# Side-chain replacements in a minibinder against a tetratricopeptide repeat protein

The starting design was a helical minibinder of 78 residues, set against the helices of a tetratricopeptide repeat protein from Oxalobacteraceae.

Target sequence: MATTLSTLDHAELRQLAVNASAAGDDGAAIVYFKEAASRPDASGTTHFLLGAHYAQIRMYDRAAAEMESALALDPGLSIARFQLGLLWLTNGNAERATTVLSSLQDLPGSDPLRLFGQGLILLAQNQLPEASAALAKGIELNHTNLALNKDMQMFIDDIAKAIEAGPAPSAVPVPAAAADAVVDDNPYHRHLLMSAYGGTLPK

Starting binder sequence: MTERERRFAIANEILNAWFDEFDDPLEDDRAAIRRTARKHGYPDTDEMIDAVLEVLRERAEDPFLFSADTIRAAFGLA

This is the structural model for those sequences.
């Protein structure tokens, strides 16, 4: 029945998608977001919301593609940049994660995404205590998106579990010059375990 | 591999195919999932469709990256 969707404009489709998402109808939400994202006046926000829904249902390759489209339309959409960096990190691509996250370091010092982005870059470098400290400082600065603070605290808790468990097998050979690294833990194993969190964030 | 493990492996494949191919937001989810399973040569029994819906619920209840609340708060959505 895609022909009835063709009579709706981008704003109408996005509102239908948001309503379906709020009702827990993931199938309808994704259909409406896909149609909205196909329109010539689709925004970076529409692509980000589609990508976020793909990520929530663990279709990570679709999620990353939509986050890239979001950034192509709106390079300043910092939350999409942060989420794309996290997707690459958990997909085992620390180099891509660091690249996409690096521009978050240009944000004002008062923006918590600067520190959250720094935390993920440090995770990509397997610097677990430093990563945890950066995320915690971001939480201290963030007074406007308290649900994001809960998400970041879950990363801090997972980092603590990774430190307690000790080093995991390395996925990447480390040159002798890099042997000065403090922790020989593979951050991808610990971050993939974050998908096992059973938490729903309260409103 | 147990029968339960095999059923849930197939359920995951059906679920991904459904999200890729579903284009009628007003169609009943069970009917659409059953049609998708049949199209791909998988069992379309009530037990299989229940497994697909269970996988979907488990994915949605344990979001990896951001909760729905975090996303809504970031964009001022209700």
């Amino acid at each position: 029945m895609a022909t009835t969707l063709s009579t709706l404009d981008h704003a109408e489709l996005r509102q239908l998608a948001v309503n379906a998402s709020a009702a827990g109808d993931d199938g309808a939400a994704i259909v409406y977001f896909k149609e909205a994202a196909s329109r010539p006046d689709a925004s970076g926000t529409t692509h980000f919301l589609l990508g976020a829904h793909y990520a929530q249902i663990r279709m990570y390759d679709r999620a990353a593609a939509e986050m890239e489209s979001a950034l192509a339309l709106d390079p300043g959409l910092s939350i999409a940049r942060f989420q794309l960096g996290l997707l690459w990190l958990t997909n085992g691509n620390a180099e891509r994660a660091t690249t996409v996250l690096s521009s978050l370091q240009d944000l004002p010092g008062s923006d918590p995404l600067r520190l959250f982005g720094q935390g993920l870059i440090l995770l990509a470098q397997n610097q677990l205590p430093e990563a945890s400290a950066a995320l915690a400082k971001g939480i201290e600065l963030n007074h406007t998106n308290l649900a994001l603070n809960k998400d970041m605290q879950m990363f801090i808790d997972d980092i603590a579990k990774a430190i307690e468990a000790g080093p995991a097998p390395s996925a990447v050979p480390v040159p002798a010059a890099a042997a000065d690294a403090v922790v020989d833990d593979n951050p991808y194993h610990r971050h993939l375990l974050m998908s096992a969190y059973g938490g729903t964030l309260p409103k | 591999m147990t029968e339960r493990e095999r059923r849930f492996a197939i359920a995951n494949e059906i679920l991904n195919a459904w999200f890729d191919e579903f284009d009628d937001p007003l169609e009943d989810d069970r009917a659409a999932i059953r049609r998708t399973a049949r199209k791909h040569g998988y069992p379309d029994t009530d037990e299989m469709i229940d497994a697909v819906l269970e996988v979907l619920r488990e994915r949605a209840e344990d979001p990896f990256l951001f909760s729905a609340d975090t996303i809504r708060a970031a964009f001022g959505l209700a």

In the binder's first helix, Phe19 lay against target Ile30, Ile57 and Met59, and Asp20 paired with target Arg62. The following loop covered target Val31. Binder Arg59, in the third helix, and Asp62, just beyond it, met target Arg58. Binder Phe64, Leu65 and Phe66 formed a hydrophobic loop leading to the fourth helix, which rested on target Phe48, Leu49 and Leu148. All structures and binding outcomes described here were computed, not measured in a laboratory.

1. The first step changed binder Ala60 to Arg in the third helix, where alanine had only grazed target Asp26 and Gln56. According to the prediction, the variant bound far better than the start, and it became the running best. Arg60 formed a salt bridge with Asp26, the binder shifted, and the backbone hydrogen bonding grew to link binder Thr70 with target Asn145. The long, positive side chain probably helped by reaching a carboxylate that alanine could not engage.

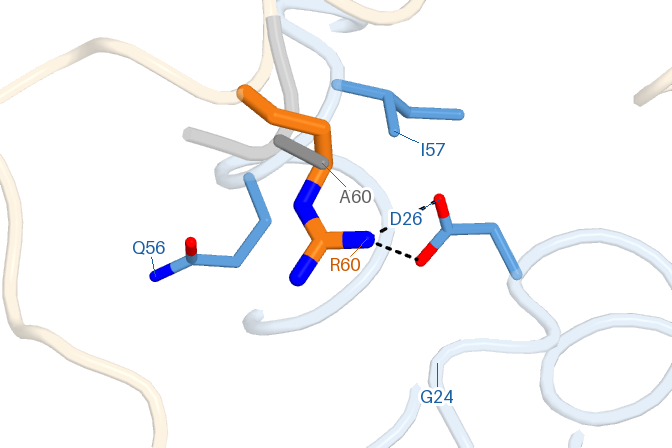
Binder Ala60 (gray) to Arg (orange), with target Gly24, Asp26, Gln56 and Ile57 in blue. In every panel, a dashed line is a polar contact in that particular model; only those that persist from model to model count as bonds in the text.

2. This step combined Phe64 to Glu and Phe66 to Ser in the binder's hydrophobic loop. Phe64 had touched target Thr90, and Phe66 had lain among target Ile79, Phe82, Gln83 and Leu148. For the modelled complex, the pair was a strongly affinity-reducing change and was dropped. The variant could not be placed reliably on the target. Exchanging aromatic rings for polar groups probably cost hydrophobic burial, although neither replacement could be blamed alone.

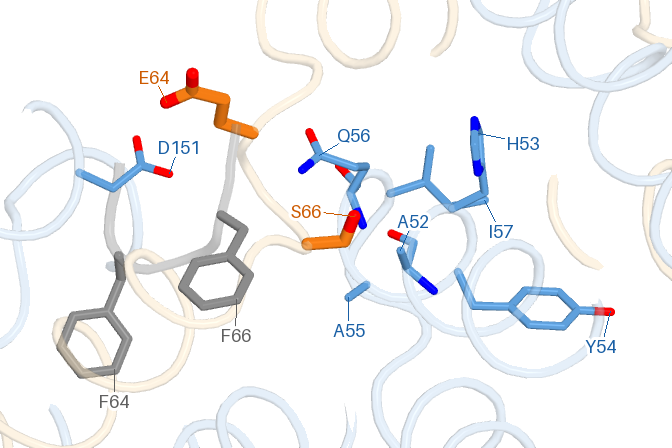
Binder Phe64 to Glu and Phe66 to Ser, laid onto the earlier pose, with target Ala52 through Ile57 and Asp151.

3. Binder Ser67, a loop residue hydrogen-bonded to target Asp151, was changed to Arg. The binder carrying Arg67 was predicted to underperform the running best and was set aside. Arginine merely brushed target Met154, and in the altered pose binder Phe66 left target Ile79, Phe82 and Leu148. The small serine may have held the loop in place through its hydrogen bonds.

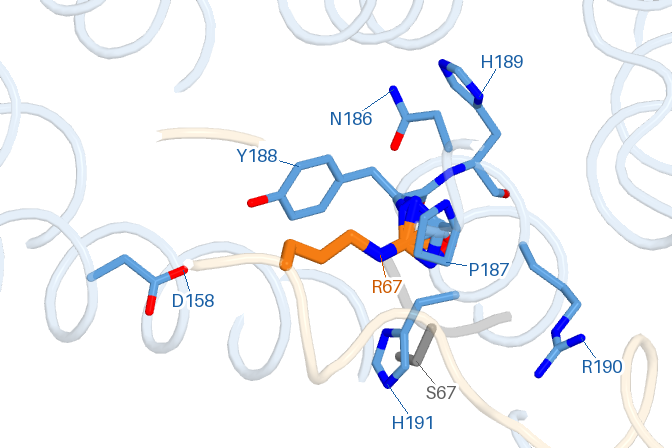
Binder Ser67 to Arg, with the old binder laid onto the new pose, and target Asp158 and Asn186 through His191.

4. Binder Asp20 was changed to Tyr in the first helix. Aspartate had made a salt bridge with target Arg62 and a backbone hydrogen bond with target Lys34. The replacement greatly reduced predicted affinity and was not kept. Tyr20 leaned on target Met59 and Arg62 and hydrogen-bonded to target Asp61, but these contacts apparently could not make up for the lost charge pair and backbone bond.

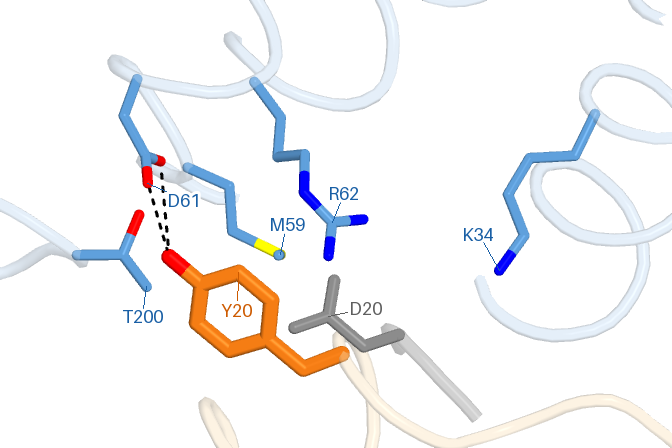
Binder Asp20 to Tyr, with target Lys34, Met59, Asp61 and Arg62.

5. Binder Glu58, in the third helix, had shared a backbone hydrogen bond with target Arg58 and was changed to Leu. This was expected to impair binding severely, so glutamate stayed. No dependable arrangement of the complex emerged. Loss of a backbone bond would not obviously follow from this replacement, so the contacts left the result unexplained.

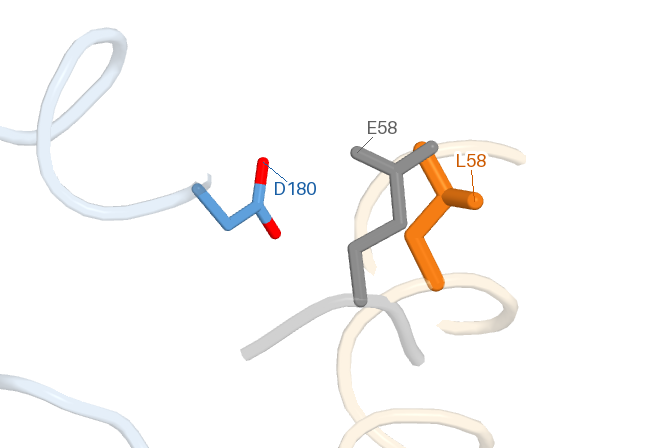
Binder Glu58 to Leu, laid onto the earlier pose, with target Asp180.

6. Binder Phe22, which covered target Gly27 and Val31 from the first loop, was changed to Ile. By the prediction, this variant bound better than the running best, and it was carried forward. Ile22 kept those contacts and added a backbone hydrogen bond with target Lys34. Binder Asp24 regained contact with target Met1, while binder Leu77 lost target Val18. A compact, branched side chain may have let the loop settle more closely.

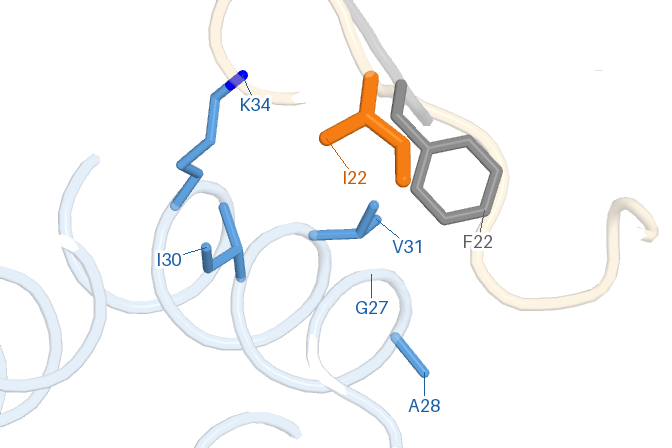
Binder Phe22 to Ile, with target Gly27, Ala28, Ile30, Val31 and Lys34.

7. Binder Phe19 was changed to Glu in the first helix, where the ring had touched target Asp26, Gly27, Ile30, Ile57 and Met59. In the computed complex this was an affinity-reducing change, and it was discarded. Glu19 formed salt bridges with target Lys34 and Arg62 and a hydrogen bond with target Tyr54. Binder Trp18 took up contacts with Asp26, Gly27 and Ile30, but binder Asp20 lost its backbone bond with Lys34. The cost of placing a charge against Ile30 and Met59 probably outweighed the new pairings.

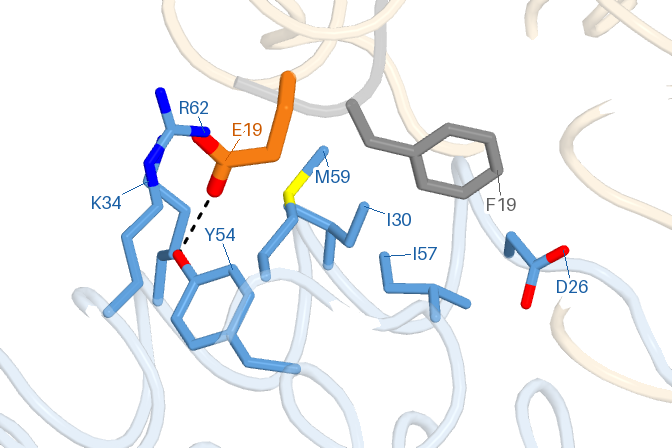
Binder Phe19 to Glu, with target Ile30, Lys34, Tyr54, Met59 and Arg62.

8. Binder Arg59 was changed to Trp in the third helix. Arginine had lain along target Ile57 and Arg58 and hydrogen-bonded to the Ile57 backbone. The binder carrying Trp59 was predicted to fall far short of the running best and was dropped. The ring touched the same residues and target Pro187 but lacked the hydrogen bond, and binder Arg60 lost its close fit against target Asp26. Both the missing bond and the added bulk may have mattered.

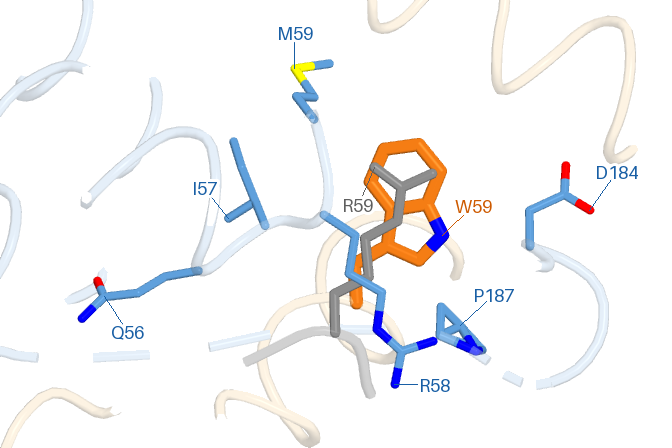
Binder Arg59 to Trp, with target Gln56, Ile57, Arg58, Met59 and Pro187.

9. Binder Arg59, with the same contacts to target Ile57 and Arg58, was next changed to Met. The replacement reduced modelled affinity, and arginine was retained. In a shifted pose, methionine touched Ile57 and made a backbone hydrogen bond with Arg58, while binder Leu15 and Asn16 reached target Met59 and Arg62, respectively. A flexible chain alone seemed insufficient without arginine's hydrogen bond to the Ile57 backbone.

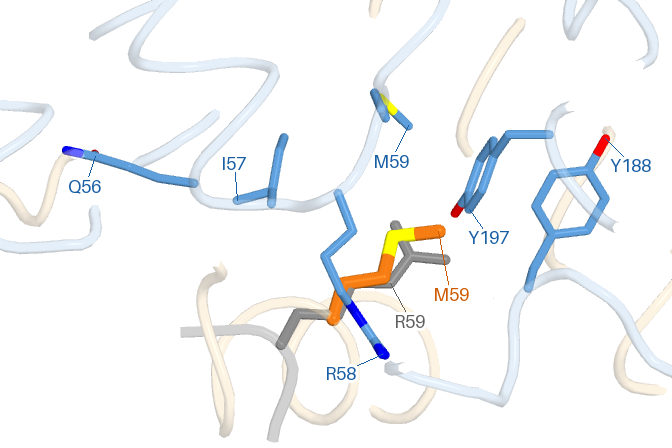
Binder Arg59 to Met, with target Gln56, Ile57, Arg58 and Met59.

10. This step paired binder Glu58 to Pro with Ile71 to Val. Glu58 now only skimmed target Arg58, while Ile71, in the fourth helix, rested on target Phe48 and Ala52. The pair was expected to impair binding and was not kept. Val71 held the same partners and Pro58 grazed target Gln56, but the binder moved and its Arg59 lost the bond to target Ile57. Proline may have distorted the third helix, though its effect was not separated from that of valine.

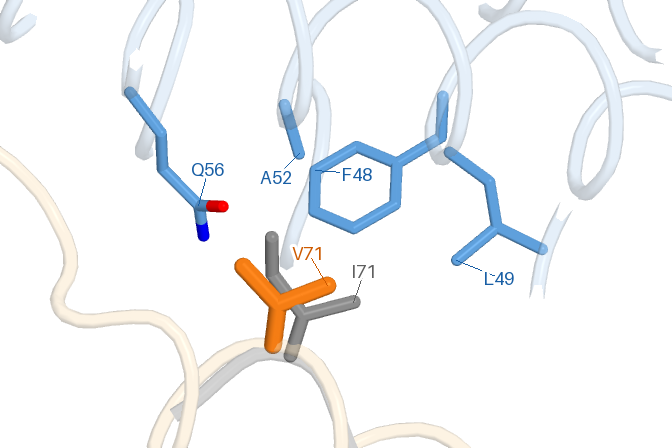
Binder Ile71 to Val, with target Phe48, Leu49, Ala52 and Gln56.

11. Binder Arg59 to Phe was combined with Phe66 to Ser. Arg59 had engaged target Ile57 and Arg58, and Phe66 by now sat against target Ala55, Met67 and Gln83. According to the prediction, the variant bound worse than the running best, which stood. The binder shifted, with Phe59 keeping its neighbours but not the hydrogen bond, and Ser66 scarcely reaching target Asp151 and Met154. Either the lost bond or the lost loop packing could have been responsible.

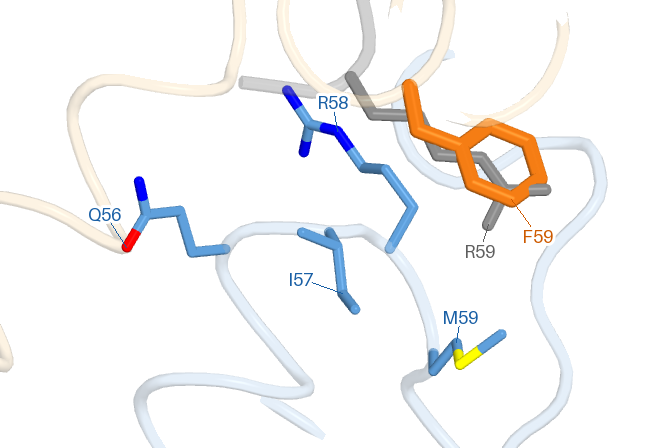
Binder Arg59 to Phe, with target Gln56, Ile57, Arg58 and Met59.

12. Binder Phe19 to Leu was combined with Thr70 to Val. Phe19 had covered the patch around target Ile30 and Met59, while Thr70, in the fourth helix, had touched target Leu148 and hydrogen-bonded to target Asp151. For the modelled complex this was an affinity-enhancing change, and both replacements entered the running best. Leu19 confined itself to Ile30 and Met59. Val70 lay against target Ala147 and Leu148 with a backbone hydrogen bond to target Asn145, and binder Phe75 gained target Leu49. Aliphatic side chains plausibly suited these nonpolar patches, but the credit could not be divided.

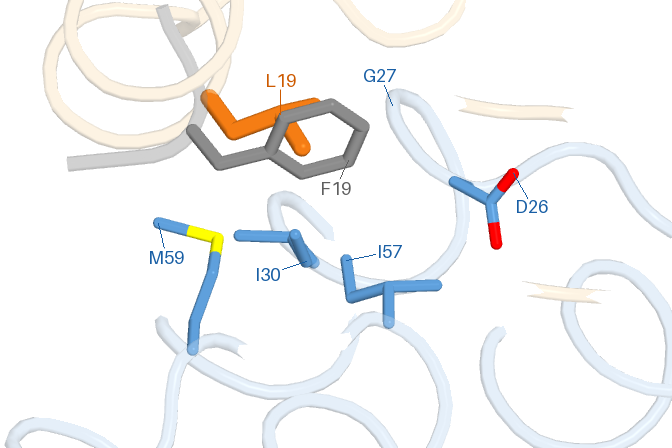
Binder Phe19 to Leu, with target Asp26, Gly27, Ile30, Ile57 and Met59.

13. Binder Arg60, salt-bridged to target Asp26, was changed to His. The binder carrying His60 roughly matched the running best in predicted binding, and arginine stayed. Histidine hydrogen-bonded to Asp26 and also touched target Ile57, while binder Phe64 met target Thr90. A polar partner for Asp26 therefore seemed sufficient, even without a salt bridge.

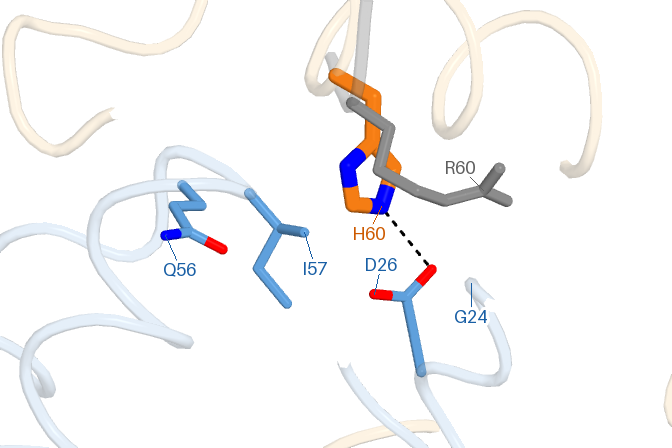
Binder Arg60 to His, with target Gly24, Asp26, Gln56 and Ile57.

14. Binder Leu19, resting on target Ile30 and Met59, was changed to Tyr. The replacement was about neutral for computed affinity and was not adopted. Tyr19 kept these partners, reached target His53, Tyr54 and Ile57, and hydrogen-bonded to His53. The site apparently accepted either an aliphatic or an aromatic group, and the wider contact brought no evident benefit.

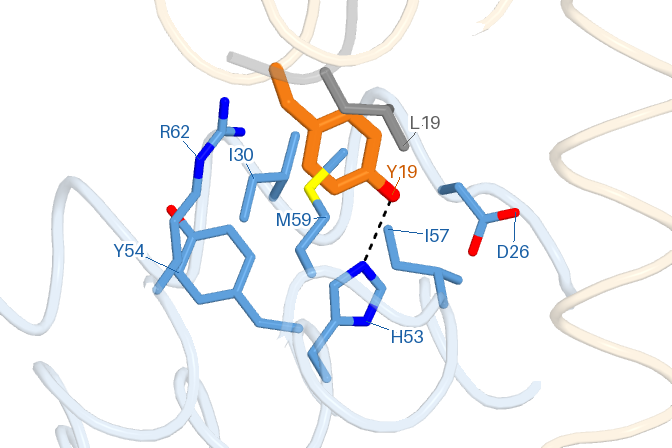
Binder Leu19 to Tyr, with target Ile30, His53, Tyr54, Ile57 and Met59.

15. Binder Glu58, in marginal contact with target Arg58, was changed to Asp. This was expected to make little difference to binding, and the running best was unchanged. Aspartate made the same faint contact. Set beside the leucine and proline variants, this suggested a preference for an acidic or polar residue near the target's arginine.

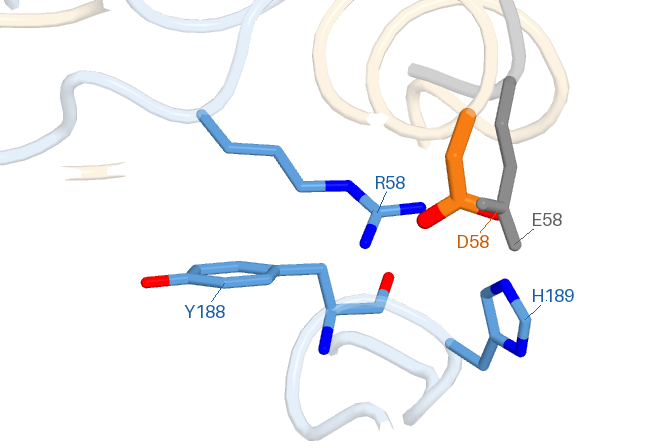
Binder Glu58 to Asp, with target Arg58, Tyr188 and His189.

16. Binder Leu65 was changed to Lys in the hydrophobic loop, where it had touched target Leu86, Asp151 and Phe155. By the prediction, the variant bound about as well as the running best, which was retained. The binder repositioned, bringing Lys65 against the similarly charged target Arg58, and binder Phe66 lost target Ala55 and Leu87. The contacts did not explain why this was tolerated.

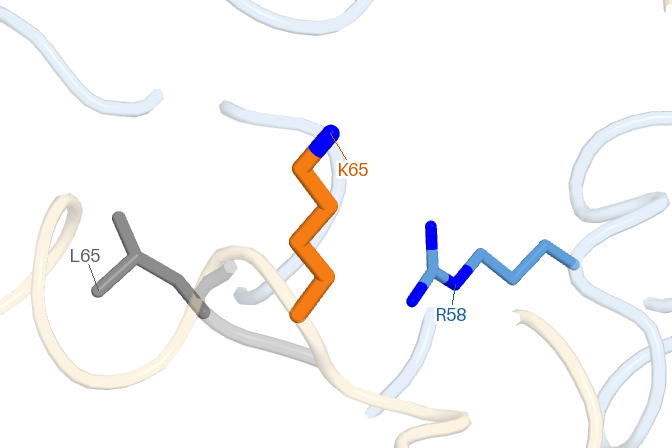
Binder Leu65 to Lys, with the old binder laid onto the new pose, and target Arg58.

17. Binder Leu26, which just reached target Tyr32 from the first loop, was changed to Val. In the modelled complex this was an essentially affinity-neutral change, and leucine stayed. Val26 made no consistent contact with the target, so the position probably contributed little to the interface.

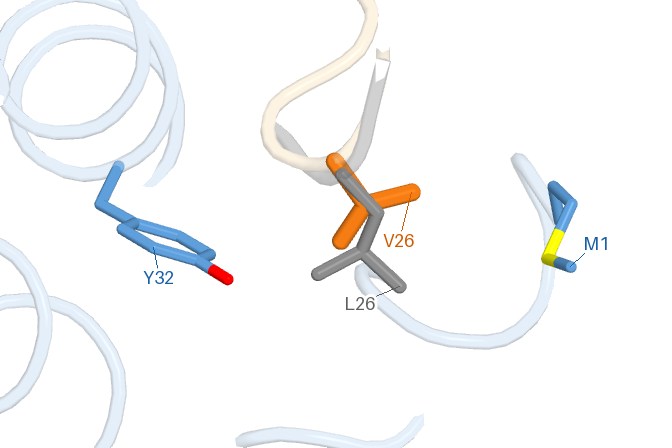
Binder Leu26 to Val, with target Met1 and Tyr32.

18. Binder Phe75 was changed to Glu in the fourth helix, where the ring had sat among target Thr45, Phe48, Leu49, Leu77 and Ile79. The binder carrying Glu75 was predicted to perform about level with the running best and was not adopted. Glutamate only brushed target Val18. In the new pose, binder Val70 and Ile71 lost contacts, while binder Arg60 fitted more closely against target Asp26. That adjustment may have compensated, but the contacts gave no clear explanation.

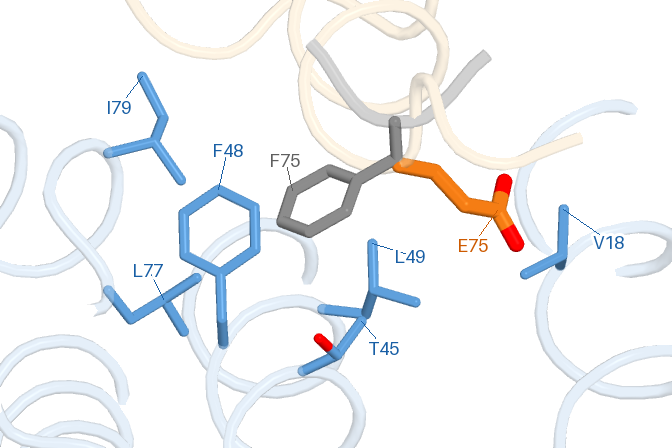
Binder Phe75 to Glu, with target Val18, Thr45, Phe48, Leu49, Leu77 and Ile79.

The best design overall was the variant from step 12, carrying Phe19 to Leu, Phe22 to Ile, Ala60 to Arg and Thr70 to Val. It was predicted to bind far better than the start, and its interface was modelled with confidence.

Final binder sequence: MTERERRFAIANEILNAWLDEIDDPLEDDRAAIRRTARKHGYPDTDEMIDAVLEVLRERREDPFLFSADVIRAAFGLA

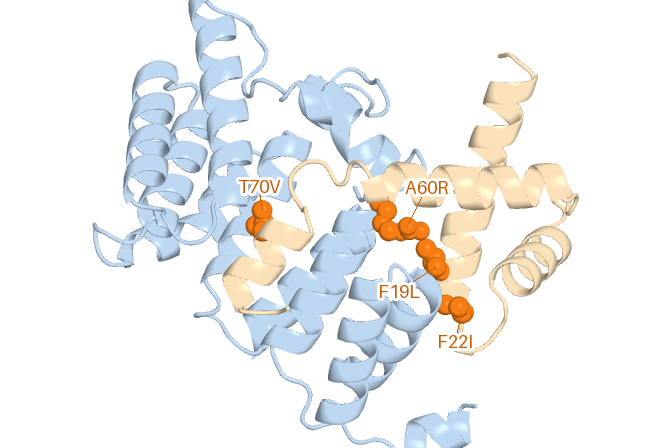
The whole final complex, with the target pale blue, the binder pale orange and the side chains that differ from the start as orange spheres.

Against this target, the predictions most clearly favored well-placed polar side chains. Binder position 60 called for Arg or His to engage target Asp26, position 59 for Arg to bond with the backbone of target Ile57, and position 20 for Asp to pair with target Arg62. Binder position 58 fared best as Glu or Asp despite its scant contact.

Around these, the predictions favored nonpolar packing: binder Ile22 over target Gly27 and Val31, and Leu or Tyr at binder position 19 against target Ile30 and Met59. Binder Val70, against target Ala147 and Leu148, was favored as part of a pair. Keeping binder Phe64 and Phe66 also appeared preferable, although neither was replaced alone.

The predictions argued against Glu at binder position 19, Tyr at 20, Leu at 58, hydrophobic substitutes for Arg59, and Arg in place of Ser67, as well as Pro58 together with Val71. Binder positions 26, 65 and 75 tolerated the replacements tried, so extensive contact in a model did not by itself mark a residue as necessary for predicted binding.